# A nanobody against the ribonuclease 3 DRBM domain

An arginine projects from a helix beside the exposed strands that form this site. The target is the double-stranded RNA-binding (DRBM) domain of ribonuclease 3 from Wigglesworthia glossinidia brevipalpis, and the binder is a 126-residue nanobody.

Target: DPKTRLQEYLQGNKFSLPQYYIKNITGESHNQEFTICCFIDDLKKSVIGYGKTRRKAEQSAAKQALLLFNI

Starting binder: EVQLLESGGGLVQAGDSLRLSCAASGRTRIINVMGWFRQAPGKEREFVAAIDTEDGSTYYADSVKGRFTISRDNAKNTVYLQMNSLKPEDTAIYYCAASNLIIQGGNFRPSHFTYWGQGTQVTVSS

Structure prediction before any mutation:
């Protein structure tokens, strides 16, 4: 689970936990697209994830954050 | 954009009750949390109560637990703060706040909130 891996990595490096924000929701109720930002406070950096559900978009954003750390 | 419109403040006696309302309009679909902060003269703005707009979970500052109740009318994008057993130390400007933050714990700071109302004065005399 990329959210869990990111959390463990950040805690292991004594960083703050990531903060997730809904940036946008588009589409009809049966075909929505979520855009979610994952903010890493200690780096002052944000990454974006996309998905058809809130959970999948969060996971996508976490994967993008893991790529910043090459993990 | 999100706009927040507050109402319900006023001057009351210790032991009285007040009910605050906050109606959200505009781009409300991205709102994931609504709540209330307050600021007494000479103090920092402090958390009072919040409600998760997805699952309805409620959160309270210790100083108001058991006396204040936050609730929500999803159809109207409106939250309420029922304030019972008011004390002089509850005197403050009360601000409605909203955020697109996905809640991961119950610790809320003003920096977590993007949208703010104008504030409504609550004054509790002894």
């Amino acid at each position: 689970d990329p959210k869990t891996r990111l959390q463990e990595y950040l805690q292991g490096n004594k960083f703050s936990l990531p903060q997730y924000y809904i940036k946008n929701i588009t589409g009809e109720s049966h075909n929505q697209e979520f855009t979610i930002c994952c903010f890493i406070d200690d780096l002052k950096k944000s990454v974006i994830g996309y998905g058809k559900t809130r959970r999948k978009a969060e996971q996508s954003a976490a994967k993008q954050a893991l790529l910043l750390f090459n993990i | 954009e999100v706009q927040l419109l507050e109402s319900g403040g006023g001057l009351v006696q210790a032991g009285d009750s007040l009910r605050l309302s906050c109606a959200a309009s505009g781009r409300t679909r991205i709102i994931n949390v609504m709540g209330w902060f307050r600021q007494a003269p000479g103090k920092e703005r402090e958390f009072v109560a919040a409600i998760d707009t997805e699952d309805g979970s409620t959160y309270y500052a210790d100083s108001v637990k058991g006396r204040f109740t936050i609730s929500r009318d999803n159809a109207k994008n409106t939250v309420y703060l029922q304030m019972n057993s008011l004390k002089p130390e509850d005197t403050a400007i009360y601000y409605c706040a909203a955020s697109n933050l996905i809640i991961q714990g119950g610790n809320f700071r003003p920096s977590h909130f993007t949208y703010w109302g104008q504030g409504t004065q609550v004054t509790v005399s002894s």

Every structure and outcome here comes from computer modelling, not measurement. Numbering runs sequentially along each chain, without an antibody scheme. Each variant is made from and compared with the working design, the best so far.

## N100D + L101M

Problem: In the binder's CDR3 loop, Asn100 hydrogen-bonds to the backbone of target Ile22, and both it and Leu101 lie against target Tyr21. How do aspartate and methionine fare?

Solution: The variant comes out behind in the prediction, with no reliable pose. Aspartate cannot donate a side-chain hydrogen bond, which may matter, though either substitution could be responsible.

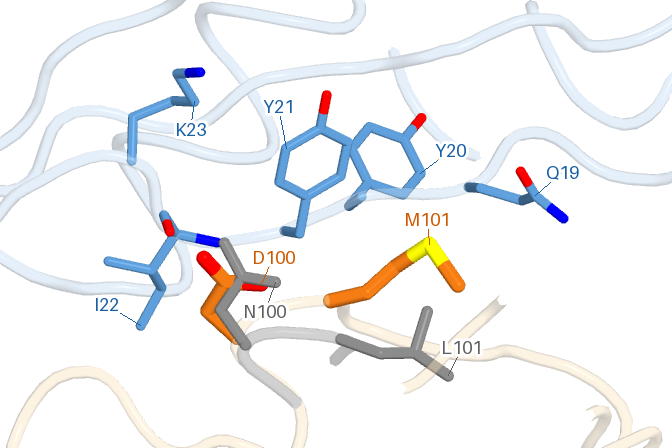
N100D + L101M near target Tyr21 and Ile22, with old side chains gray, new ones orange and target residues blue. Only one of the repeated predictions is pictured each time, with dashes for its possible hydrogen bonds; the description keeps to bonds found in a majority of the models.

## R27L

Problem: Arg27 in CDR1 hydrogen-bonds to target Asn24 and the Lys23 backbone. What does leucine do here?

Solution: Predicted affinity falls, and the binder's placement becomes uncertain. Leucine's side chain can form neither bond, a likely reason.

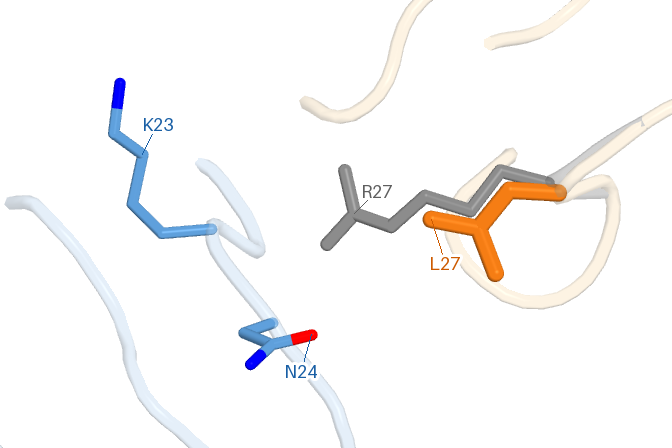
R27L laid onto the earlier pose, beside target Lys23 and Asn24.

## N32Y + I102F

Problem: Binder Asn32 touches target Ile22 and hydrogen-bonds to the helix arginine, Arg54. Binder Ile102 pairs backbones with target Tyr20 and nestles among Tyr20, Ile22, Ile36, Arg54 and Glu58. What happens with two aromatic rings?

Solution: The predicted effect is negative, and no dependable complex emerges. Either ring might crowd the space between strands and helix.

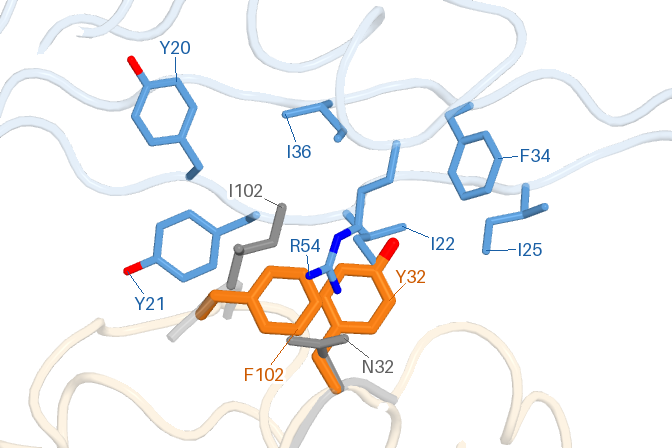
N32Y + I102F laid onto the earlier pose, near target Tyr20, Ile22 and Arg54.

## L101R

Problem: Binder Leu101 touches only target Tyr21. How does arginine compare?

Solution: Predicted affinity rises sharply, and this becomes the working design. Arg101 lies against both Gln19 and Tyr21, probably because its long, polar-tipped chain suits an exposed strand surface. Binder Asp55 gains a salt bridge with target Arg54, while Arg27 and Ile30 lose contact with target Asn24, and Ile102 with target Ile36.

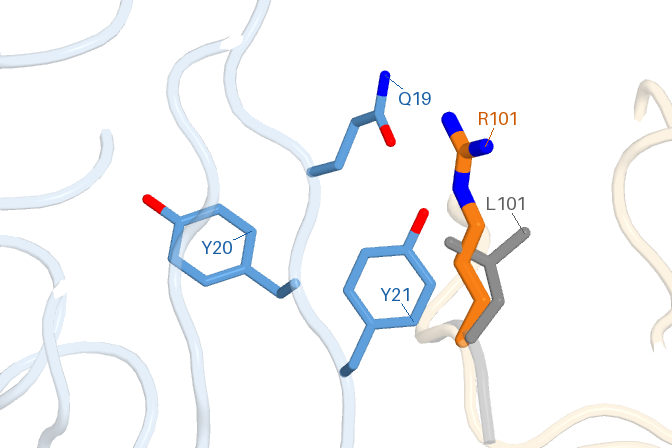
L101R beside target Gln19 and Tyr21.

## R29V + D55E

Problem: Arg29 in CDR1 rests on target Ile25 and hydrogen-bonds to Gln32 and the Gly27 backbone. Asp55 in CDR2 pairs with target Arg54. What follows from shortening one and lengthening the other?

Solution: The variant lands far behind in the prediction, without a trustworthy pose. Valine lacks arginine's bonding groups and glutamate may misplace the charge, but their effects cannot be separated.

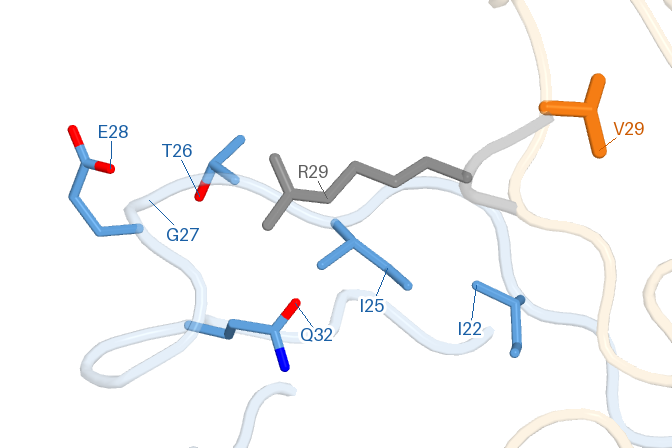
R29V laid onto the earlier pose, near target Ile25, Gly27 and Gln32.

## R29P

Problem: Binder Arg29 reaches target Ile25, Gly27 and Gln32. What if proline replaces it?

Solution: The predicted effect is strongly negative. Pro29 makes no lasting contact, and binder Arg27 loses its bond to target Lys23, although Ile102 regains target Ile36. Losing arginine's reach probably loosens CDR1.

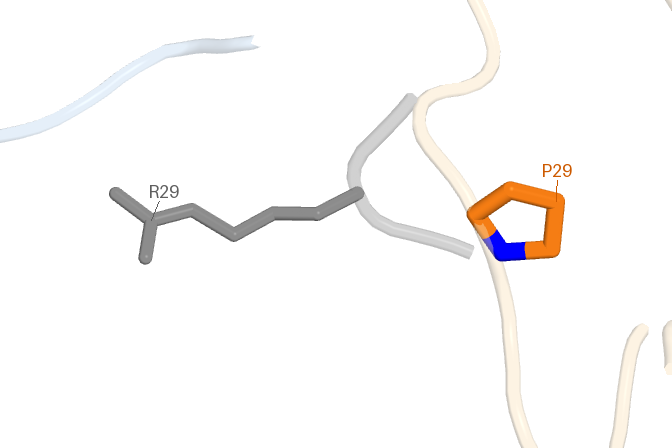
R29P with the old binder laid onto the new pose, and no target residue near enough to draw.

## N100R + I103F

Problem: Binder Asn100 bonds to the backbone of target Ile22, while Ile103 has no stable target contact. How do arginine and phenylalanine fare?

Solution: Predicted affinity falls. Arg100 keeps the Ile22 bonds and touches Tyr21, while Phe103 finds no steady partner. Binder Arg27 and Ile102 regain target Asn24 and Ile36, respectively, so the contacts do not explain the decline.

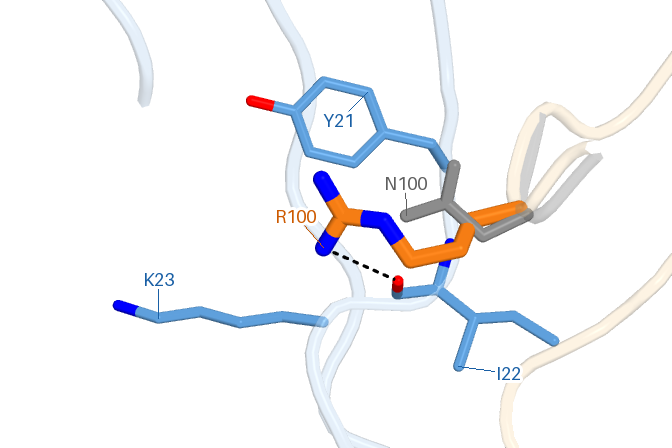
N100R beside target Tyr21, Ile22 and Lys23.

## N100W

Problem: What does tryptophan do in place of binder Asn100, the partner of target Ile22?

Solution: Predicted affinity drops steeply, and the model settles on no clear pose. The bulky ring may obstruct close pairing of the two backbones.

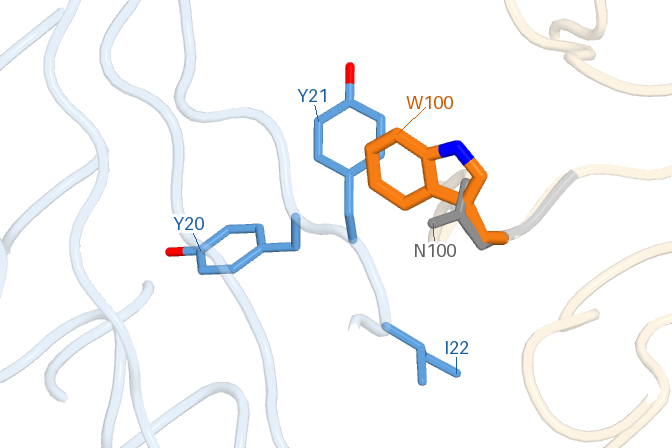
N100W laid onto the earlier pose, near target Tyr20, Tyr21 and Ile22.

## N32E

Problem: Binder Asn32 touches target Ile22 and hydrogen-bonds to Arg54. What does a negative charge change?

Solution: The variant comes out behind in the prediction. Glu32 keeps the Ile22 contact and forms a salt bridge with Arg54, but binder Asp52 and Asp55 both lose theirs. The acids apparently compete for one arginine.

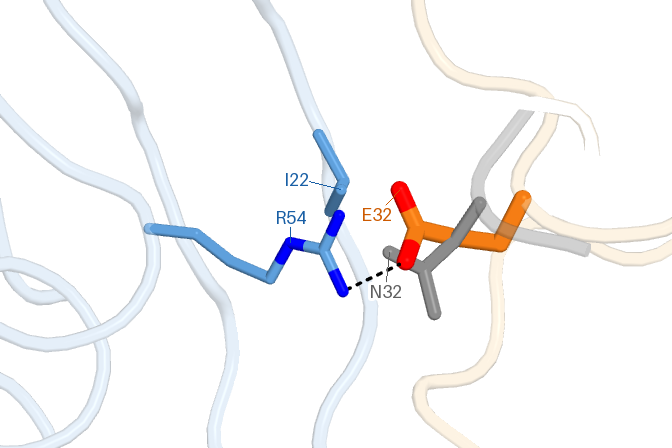
N32E beside target Ile22 and Arg54.

## N100K

Problem: Binder Asn100 holds the target's Ile22 backbone. How does lysine compare?

Solution: The predicted effect is heavily negative, leaving the pose in doubt. Asparagine's compact amide may fit this strand edge better, though length alone cannot explain it, since arginine keeps the bonds.

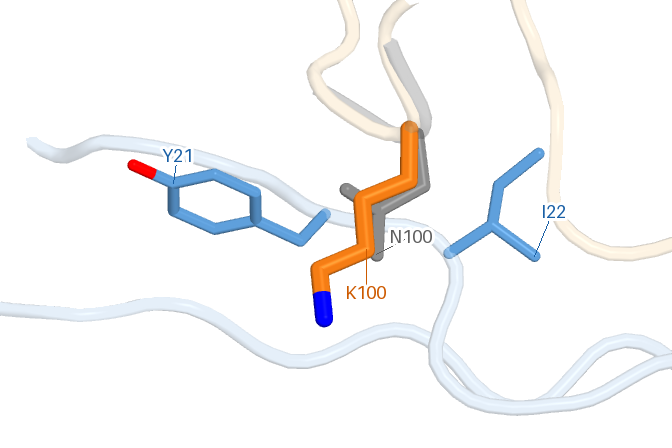
N100K beside target Tyr21 and Ile22.

## R101F

Problem: Binder Arg101 lies along target Gln19 and Tyr21. What happens with phenylalanine?

Solution: The variant trails far behind in the prediction, with no convincing placement. A ring could stack on Tyr21 in principle, but this surface seems to prefer arginine's reach and charge.

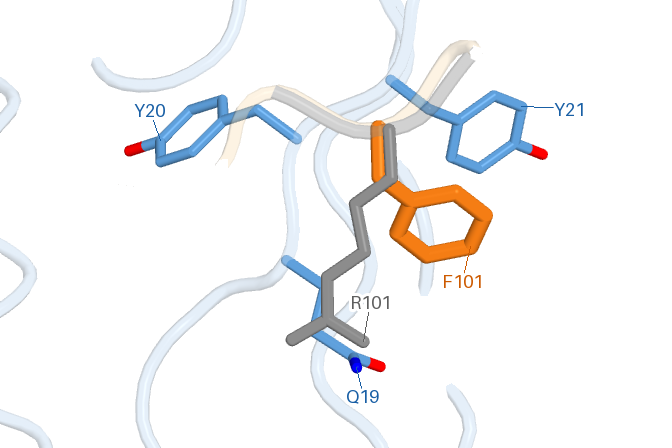
R101F beside target Gln19 and Tyr21.

## R29Q

Problem: Binder Arg29 touches target Ile25 and bonds to Gly27 and Gln32. What does glutamine, also polar, do?

Solution: Predicted affinity falls. Gln29 only grazes Ile25 and makes neither bond, though binder Arg27 recovers target Asn24. Glutamine is probably too short to reach the target's loop.

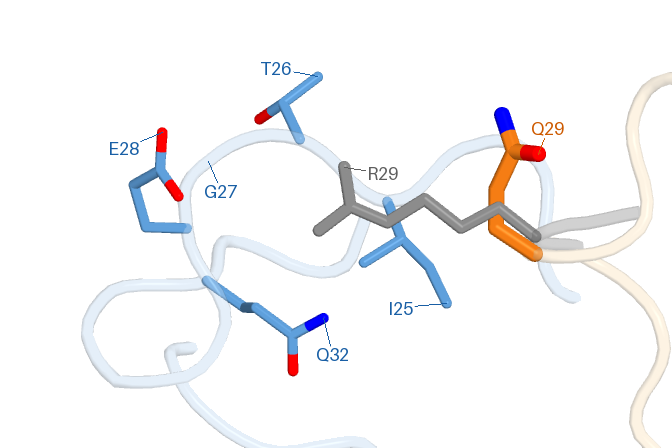
R29Q near target Ile25, Gly27 and Gln32.

## R27H + R101Y

Problem: Binder Arg27 bonds to the target's Lys23 backbone, and Arg101 covers target Gln19 and Tyr21. How do polar rings compare?

Solution: A large fall in predicted affinity comes with an unresolved pose. Both arginines are also costly to replace singly, so either substitution may contribute.

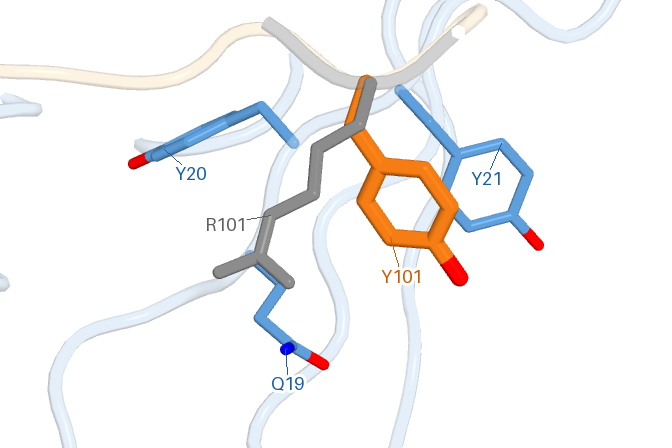
R101Y beside target Gln19 and Tyr21.

## V33T + Q104Y

Problem: Val33 in CDR1 has no steady target contact, and Gln104 in CDR3 just brushes target Lys3 and Glu58. What do threonine and tyrosine bring?

Solution: This variant comes out ahead in the prediction and becomes the working design. Tyr104 hydrogen-bonds to both helix residues, plausibly because its hydroxyl can donate and accept. Thr33 makes no lasting contact, but neither substitution is tested alone, so the credit remains unassigned.

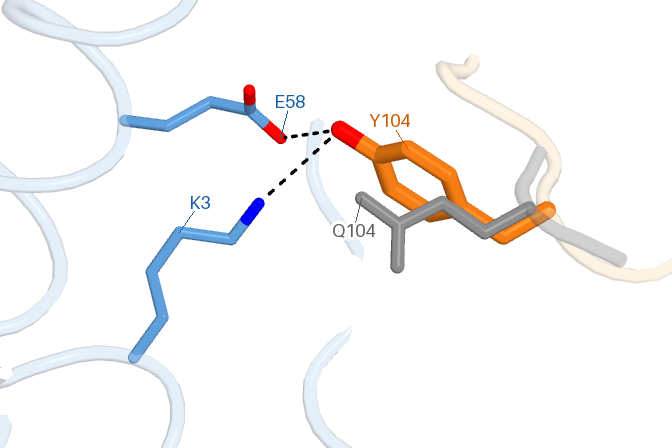
Q104Y beside target Lys3 and Glu58.

## R101L

Problem: Binder Arg101 spans target Gln19 and Tyr21. What does restoring leucine do in the present working design?

Solution: Predicted affinity falls sharply, and the pose is no longer secure. This supports the inference that a shorter, nonpolar chain covers the surface less well.

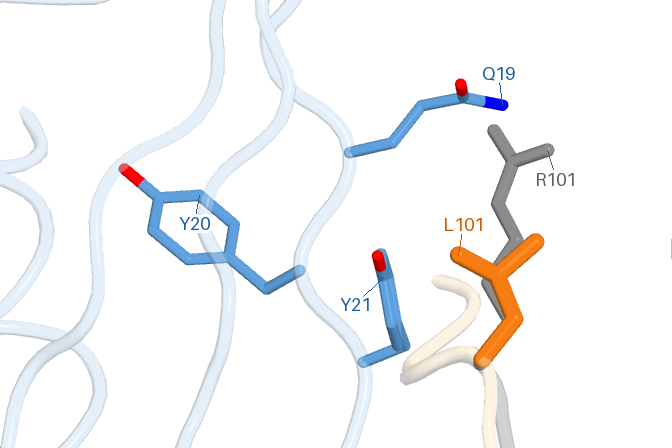
R101L beside target Gln19 and Tyr21.

## R27Q + Y104W

Problem: Binder Arg27 bonds to the target's Lys23 backbone, and Tyr104 to target Lys3 and Glu58. How do glutamine and tryptophan fare?

Solution: The predicted effect is strongly negative. Gln27 has no stable contact, and Trp104 merely skims Lys3, Arg54 and Glu58. Lost hydrogen bonds at either position could account for it.

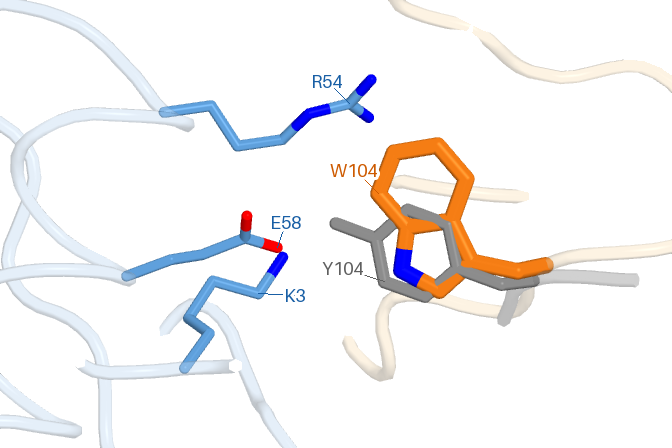
Y104W near target Lys3, Arg54 and Glu58.

## S99T

Problem: Ser99 in CDR3 makes no steady target contact. What does an extra methyl group do?

Solution: Predicted affinity rises, and the substitution is kept. Thr99 makes no steady contact either, but binder Tyr104 now rests against target Tyr20. Branched threonine may help by shaping the loop.

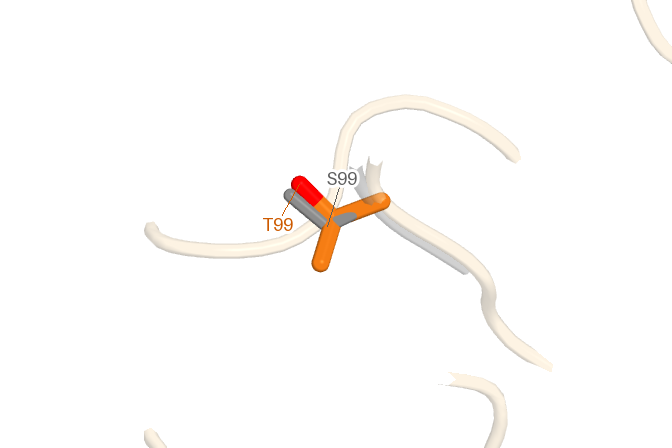
S99T, with no target residue near enough to draw.

## What the target asks of a binder

The best design carries V33T + S99T + L101R + Q104Y. It comes out far ahead of the start in the prediction, with a confidently modelled interface.

Final binder: EVQLLESGGGLVQAGDSLRLSCAASGRTRIINTMGWFRQAPGKEREFVAAIDTEDGSTYYADSVKGRFTISRDNAKNTVYLQMNSLKPEDTAIYYCAATNRIIYGGNFRPSHFTYWGQGTQVTVSS

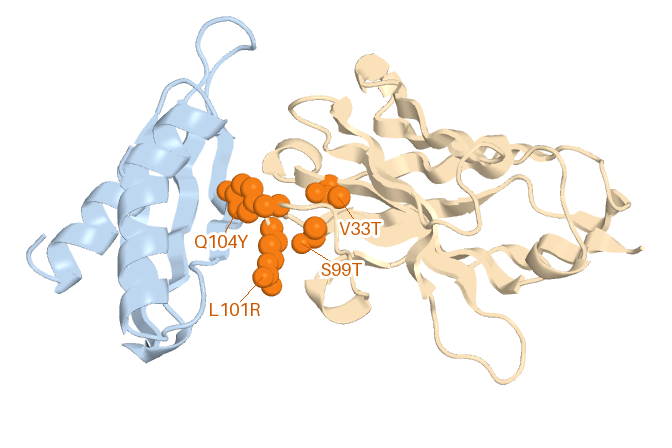
The whole final complex, target pale blue and binder pale orange, with side chains changed from the start as orange spheres.

The predictions favor a CDR3 that pairs backbones with the target's strand, with compact Asn100 against Ile22 and aliphatic Ile102 against Tyr20, tucked toward the helix. Arg101 covers target Gln19 and Tyr21. The best design also has Tyr104 bridging target Lys3 and Glu58, and threonines at 33 and 99 that make no steady target contact.

In CDR1, the models prefer long hydrogen-bond donors: Arg27 for target Lys23 and Asn24, and Arg29 for target Gly27 and Gln32. Binder Ile30 supplies nonpolar contact with target Ile22. Around target Arg54, they favor neutral Asn32 alongside the acidic CDR2 residues Asp52, Glu54 and Asp55.

The predictions argue against replacing the arginines at 27, 29 or 101, enlarging Asn100, or adding a competing acid at 32. Rings at 32 and 102 and tryptophan at 104 also look unfavorable, although those are seen only in paired substitutions.